# Nanobody substitutions against a Leptospira TetR-family regulator

The target was a TetR-family transcriptional regulator from Leptospira.

Target sequence: MKTKKGEKDKLRVAILDSAIRYFKENGSGASGISGIMNHAGLTTGALYSHFSSKDELFGETICRELEKLEFQLSQTFKKEKKNALKVMIETYFEEERLVEVGDGCVYTALGSDMHRSQASYRARYEKYTEKVFQLFADCIQLQFPKESAEACYEKAMVLYSGMVGAMTMARTTKNLKVAHAILAAEKKHLIQSFVAKEK

Starting nanobody, numbered sequentially along the chain: QVQLQESGGGLVQAGGSLRLSCAASGRTISDYNMGWYRQAPGKERELVATIFTTGVTNYADSVRGRFTIARDNAKNTVYLQMNSLNPEDTAVYYCNAGGYRLRSGRFENYWGQGTQVTVSS

All structures and changes in binding described here were computed, and none was confirmed by measurement.

## Design 1: T54W

The binder's T54, in CDR2, rested against F77 and K78 on a target helix. T54W was expected to lower affinity sharply, and the starting sequence remained the working design. The tryptophan kept F77, reached the target's S74, K131 and L135, and hydrogen-bonded to its D138. However, it left K78, and the binder's V56 lost the target's K81. The large ring probably could not fit where threonine had sat, and its new contacts did not compensate.

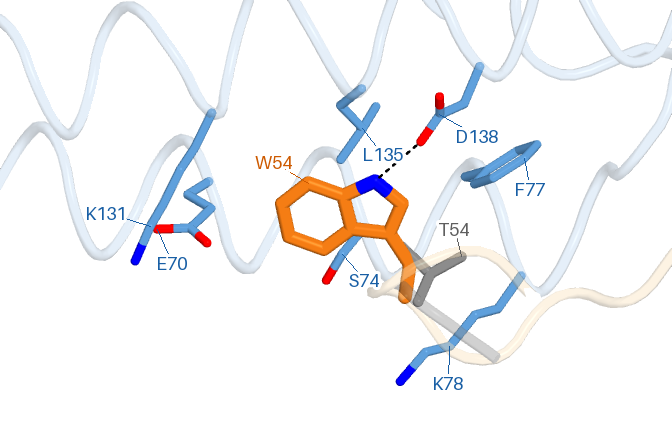
T54W is shown with the old side chain in gray, the new one in orange, and target residues including F77, K78, L135 and D138 in blue. Dashes in these pictures mark polar contacts in a single prediction; the text follows the consensus of the predictions, so the two can differ.

## Design 2: Y100W

In CDR3, the binder's Y100 lay against the target's Y153. Compared with the working design, Y100W was predicted to bind more weakly and was dropped. Tryptophan retained Y153 and added contact with the target's E150 and a backbone hydrogen bond to its Q134, while the binder's V56 again lost the target's K81. The site may suit the size of tyrosine better, although the contacts gave no clear cause.

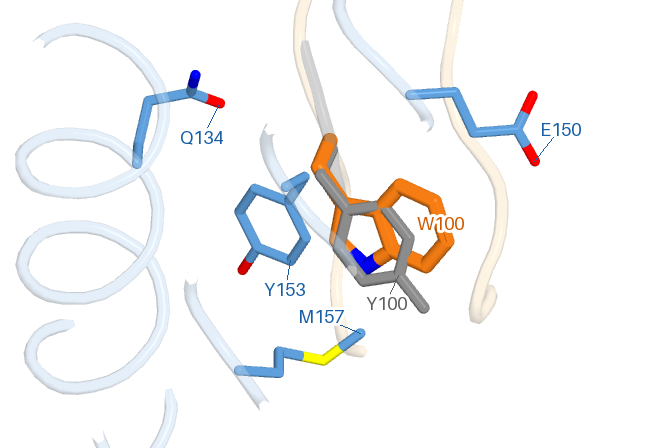
Y100W is shown with the target's Q134, E150, Y153 and M157.

## Design 3: F107I

The binder's F107, also in CDR3, covered the target's A149 and E150. The F107I variant was modelled as binding less tightly than the working design and was set aside. Isoleucine touched the same residues, but the binder's L102 lost the target's T129, and V56 lost K81. A flat ring probably covered this helical surface better than a smaller, branched side chain.

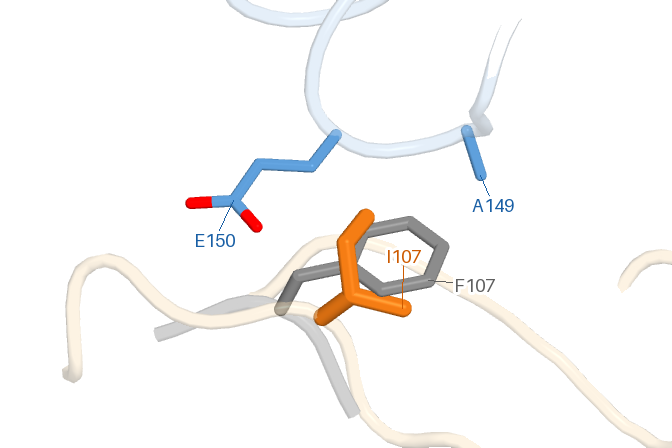
F107I is shown with the target's A149 and E150.

## Design 4: V56S

The binder's V56, in CDR2, sat against the target's F77, K78 and K81. The predicted effect of V56S was a large reduction in binding, so valine stayed. Serine held only F77, and the binder's nearby F52 exchanged the target's Q141 for L142. A small polar group was probably a poor replacement for valine's methyl groups beside an aromatic ring and the hydrocarbon stems of lysines.

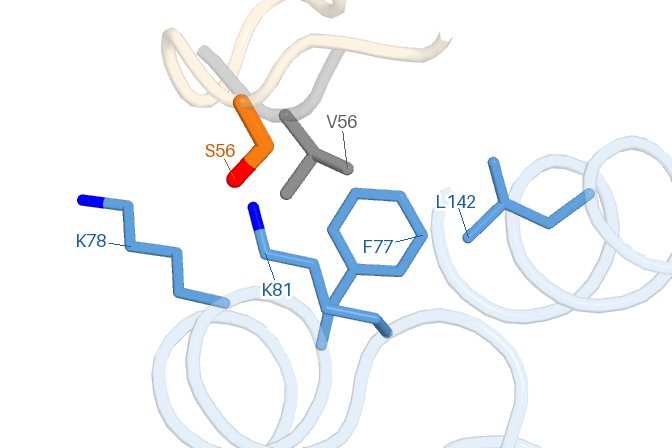
V56S is shown with the target's F77, K78, K81 and L142.

## Design 5: N33H

The binder's N33, in CDR1, formed a hydrogen bond with the target's D138. N33H reduced predicted binding and was not kept. Histidine lay against the target's A149 instead, and the binder's V56 lost the target's K81. Although histidine can donate a hydrogen bond, its ring apparently could not present a donor where the short amide had.

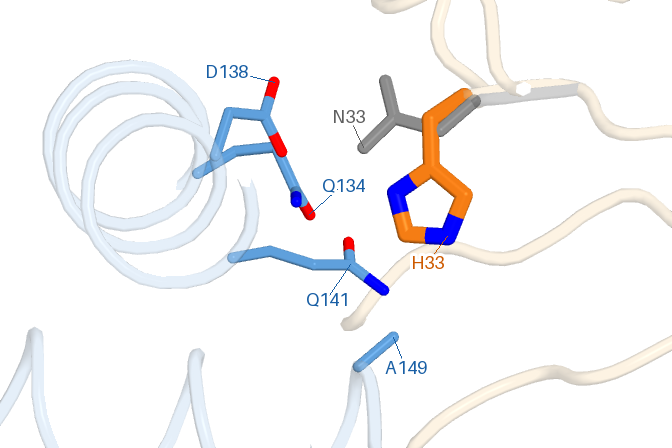
N33H is shown with the target's Q134, D138, Q141 and A149.

## Design 6: G98N

The binder's G98, in CDR3, had no consistent contact with the target. In silico, G98N raised affinity, and it became part of the working design. The asparagine only grazed the target's A149, too little to explain the gain. Replacing a flexible glycine with a modest side chain may have steadied the loop.

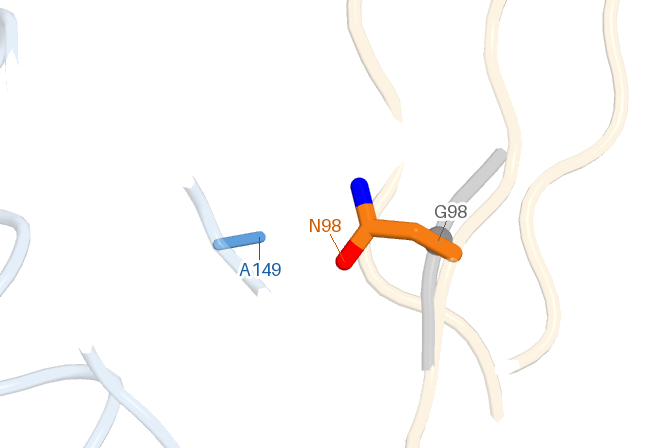
G98N is shown with the target's A149.

## Design 7: V56I

In the working design, which now carried N98, the binder's V56 still met the target's F77, K78 and K81. V56I was expected to lower affinity and was not adopted. Isoleucine preserved those contacts, but the binder's T54 lost the target's K78. Together with the serine result, this suggested a close fit in which valine supplied enough nonpolar surface without displacing its neighbour.

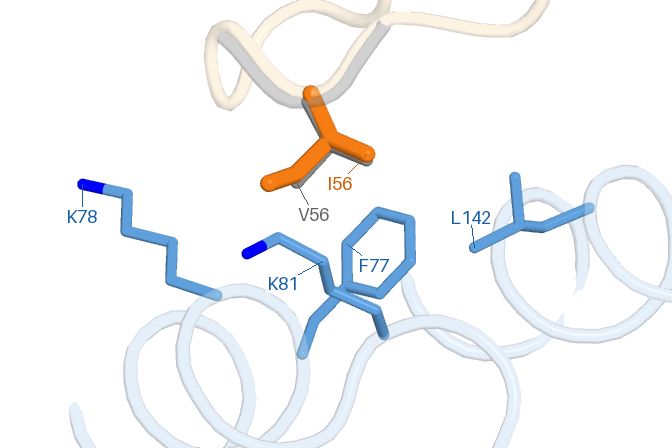
V56I is shown with the target's F77, K78, K81 and L142.

## Design 8: N58P

The binder's N58, in CDR2, leaned on the target's L142. Against the working design, N58P was computed to be roughly equivalent, and asparagine was retained. Proline touched L142 as well. The contact probably depended on modest surface coverage, with little need for the amide group.

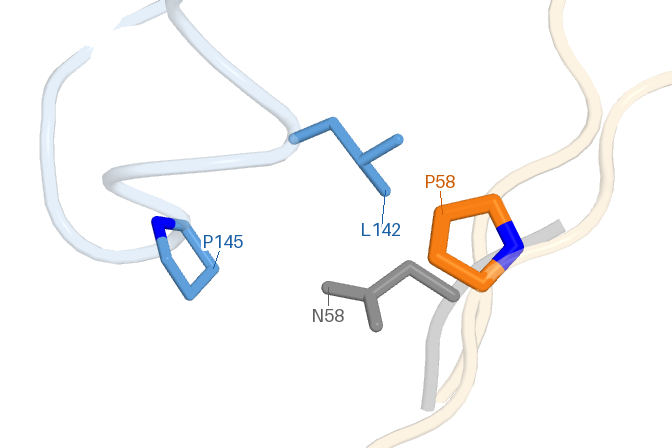
N58P is shown with the target's L142 and P145.

## Design 9: F52R

The binder's F52, in CDR2, lay across the target's F77, D138 and Q141. The F52R variant was predicted to bind far less tightly than the working design and was discarded. The complex could not be modelled reliably, so no new contacts could be assigned. Arginine might in principle pair with D138, but a flexible, charged chain was probably a poor substitute for a nonpolar ring beside F77.

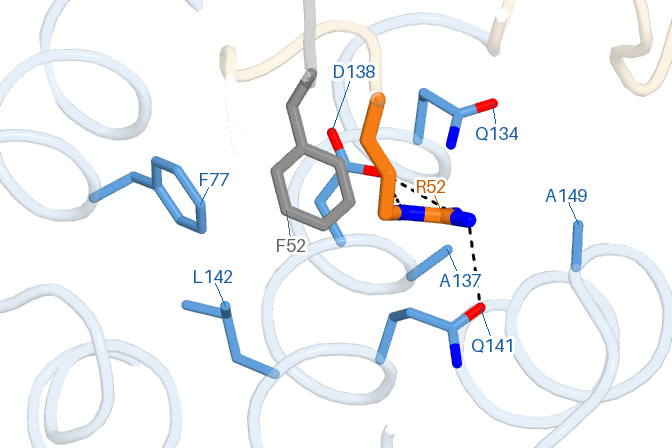
F52R is shown with target residues including F77, D138, Q141 and L142.

## Design 10: R101V

The binder's R101, in CDR3, formed a salt bridge with the target's E130. The computed effect of R101V on binding was about neutral, and arginine stayed. Valine lost the bridge and only brushed E130. The ion pair therefore seemed to contribute little overall, as is common when water competes for both charges.

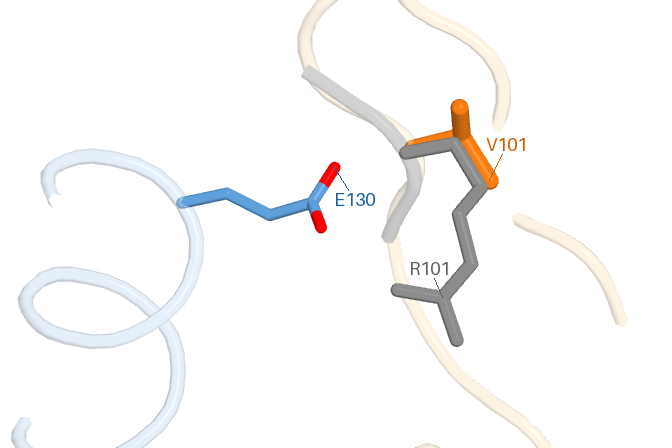
R101V is shown with the target's E130.

## Design 11: F52N

This substitution replaced the binder's F52, the ring against the target's F77, D138 and Q141, with a small amide. F52N weakened predicted binding and was not carried forward. Asparagine hydrogen-bonded to D138, and the nanobody shifted. Its N33 moved from the target's D138 to Q134, its framework L47 met the target's Q141, and its T54 left the target's F77 and K78. The phenyl ring probably helped seat CDR2 in a way that a new polar bond could not.

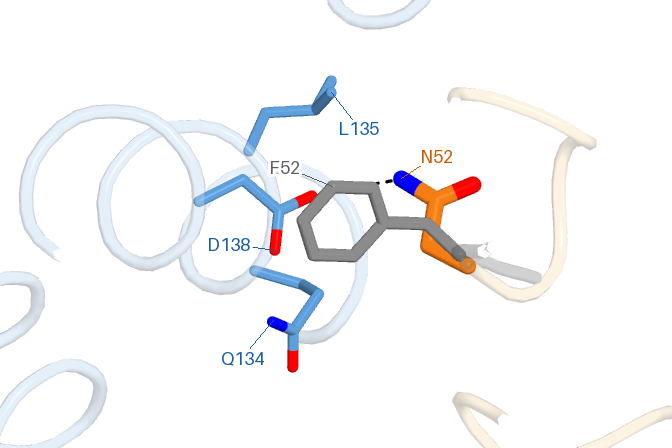
F52N is shown with the target's Q134, L135 and D138, with the old binder laid onto the new pose.

## Design 12: G99A

The binder's G99, in CDR3, made only glancing contact with the target's Q134. In silico, G99A increased affinity, and it joined G98N in the working design. Alanine had no persistent target contact, so direct interactions did not explain the gain. Its methyl group may have restricted the backbone and favored the bound shape of CDR3.

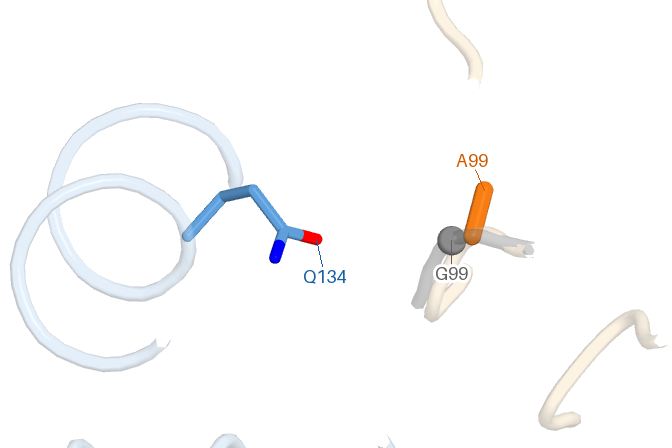
G99A is shown with the target's Q134.

## Design 13: Y100R

With N98 and A99 in place, the binder's Y100 contacted the target's M157 as well as Y153. Y100R was expected to lower affinity greatly, so tyrosine stayed. Arginine kept Y153 and formed a salt bridge with the target's E150, but lost M157. Since tryptophan had also fallen short, this largely nonpolar patch appeared to favor a ring of tyrosine's shape over extra bulk or charge.

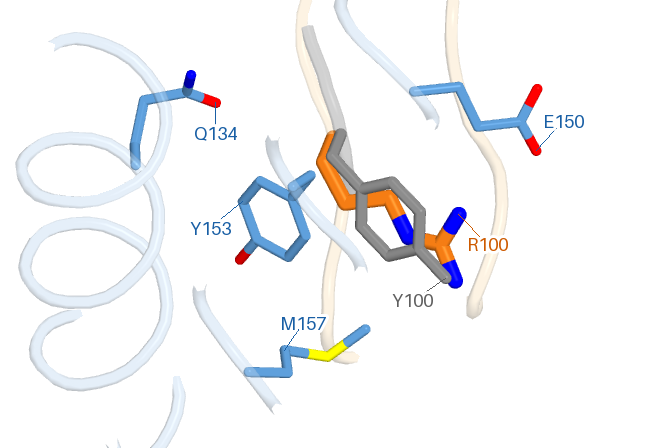
Y100R is shown with the target's Q134, E150, Y153 and M157.

## Design 14: F52H

The binder's F52 now touched the target's L142 along with F77, D138 and Q141. Relative to the working design, F52H was predicted to be much weaker and was rejected. Histidine lay against the target's Q134 and L135, and the binding pose moved. The binder's T54 lost the target's F77 and K78, while its Y37, V56 and N58 found the target's Q141, S74 and F77, respectively. Aromatic character alone was apparently insufficient: histidine, like arginine and asparagine, lacks phenylalanine's wholly nonpolar side chain.

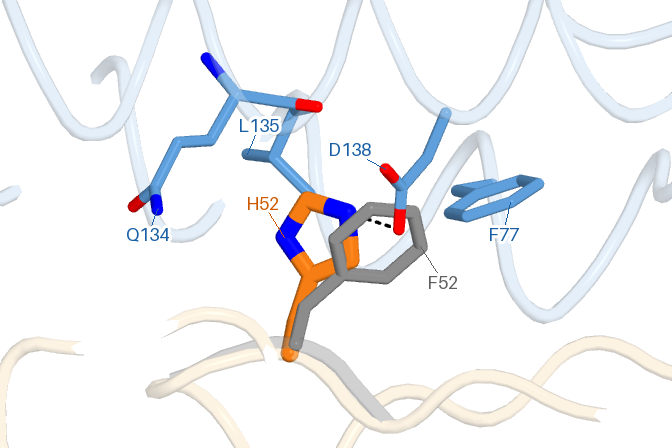
F52H is shown with the target's F77, Q134, L135 and D138, with the old binder laid onto the new pose.

## Design 15: T53L

The binder's T53, in CDR2, lay just within reach of the target's D138. The T53L variant was modelled as binding about as tightly as the working design, which was left unchanged. Leucine made a similarly faint contact with the target's Q134. The added nonpolar surface probably found little to bury itself against.

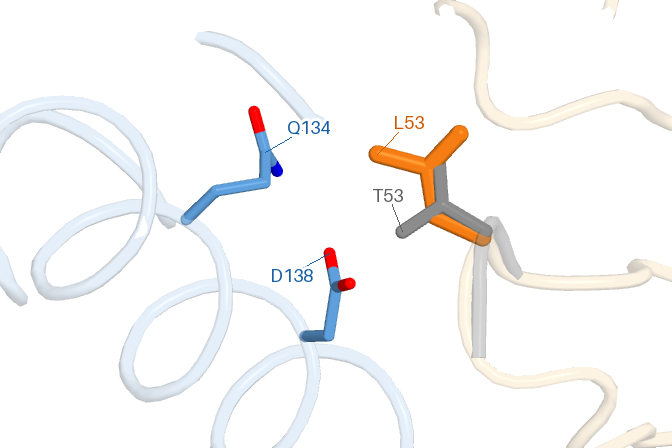
T53L is shown with the target's Q134 and D138.

## Design 16: N98F

The binder's N98, introduced in design 6, skimmed the target's A149. The predicted effect of N98F was a large loss of binding, and asparagine was kept. Phenylalanine settled against the target's A149 and E150. The binder's F107 lost A149 and met the target's Y153, while its L102 gained the target's E126. The new ring probably competed with F107 for space that the smaller asparagine had left free.

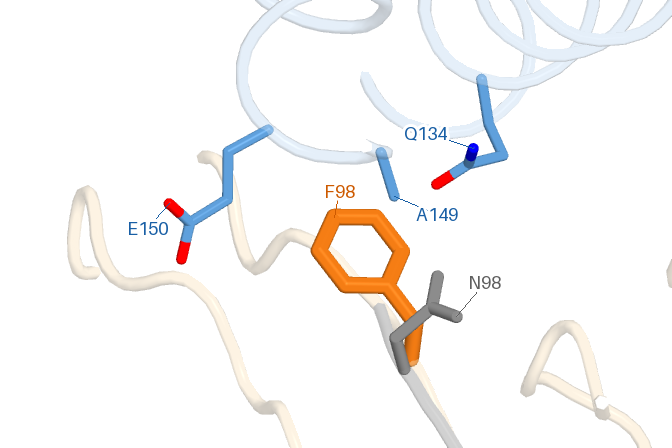
N98F is shown with the target's Q134, A149 and E150.

## Design 17: T57V

The binder's T57, in CDR2, had only marginal contact with the target's L142. T57V left predicted binding about where it was and was not taken up. Valine, which has nearly the same shape, touched L142 just as lightly. The threonine hydroxyl seemed to matter little.

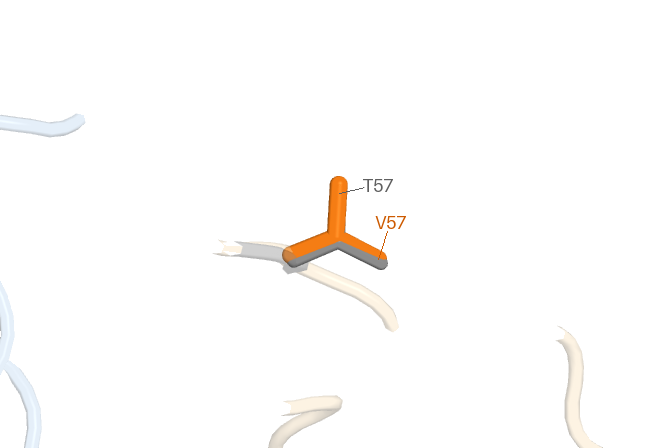
T57V is shown with no target residue close enough to be drawn.

## The final design

The best design was the starting nanobody with G98N+G99A. It was predicted to bind far better than the start, and its interface was modelled with confidence.

Final sequence: QVQLQESGGGLVQAGGSLRLSCAASGRTISDYNMGWYRQAPGKERELVATIFTTGVTNYADSVRGRFTIARDNAKNTVYLQMNSLNPEDTAVYYCNANAYRLRSGRFENYWGQGTQVTVSS

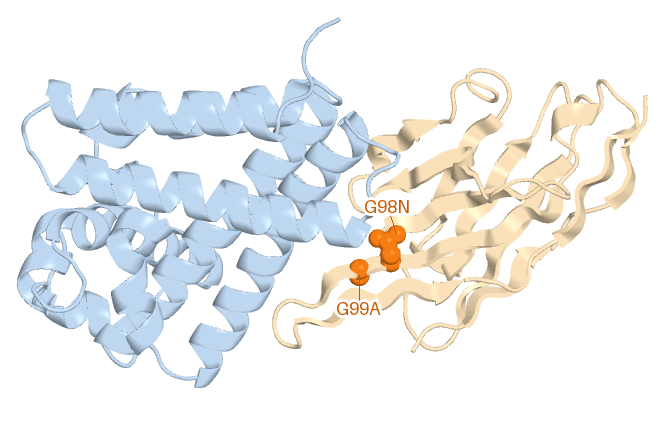
The whole final complex is shown with the target in pale blue, the binder in pale orange, and the side chains that differ from the start as orange spheres.

## What the predictions favor for this target

The predictions favored a closely fitted CDR2 over the target's F77 and its surroundings. The binder's position 52 called for phenylalanine, against the target's F77, D138, Q141 and L142. Threonine at binder position 54 and valine at 56 suited the stretch from the target's F77 to K81, where larger residues fared worse, as did serine at 56. In CDR1, asparagine at 33 was preferred for its hydrogen bond to the target's D138.

In CDR3, the predictions favored tyrosine at 100 against the target's Y153 and M157, and phenylalanine at 107 over its A149 and E150. The binder's L102 lay on the target's T129, E130 and F133, with a backbone hydrogen bond to E130, and its R103 met the target's E126, but neither was varied. Both predicted gains came from replacing CDR3 glycines with small residues, asparagine at 98 and alanine at 99, which hardly met the target and may have acted through loop shape.

Binder positions 53, 57, 58 and 101 each tolerated the substitution tried, without predicted benefit. The changes to avoid were polar or charged residues at 52, bulky rings at 54 or 98, and trading a well-fitted ring for a salt bridge at 100. Additional contacts were a poor guide to predicted affinity when they came with disturbance to the existing fit.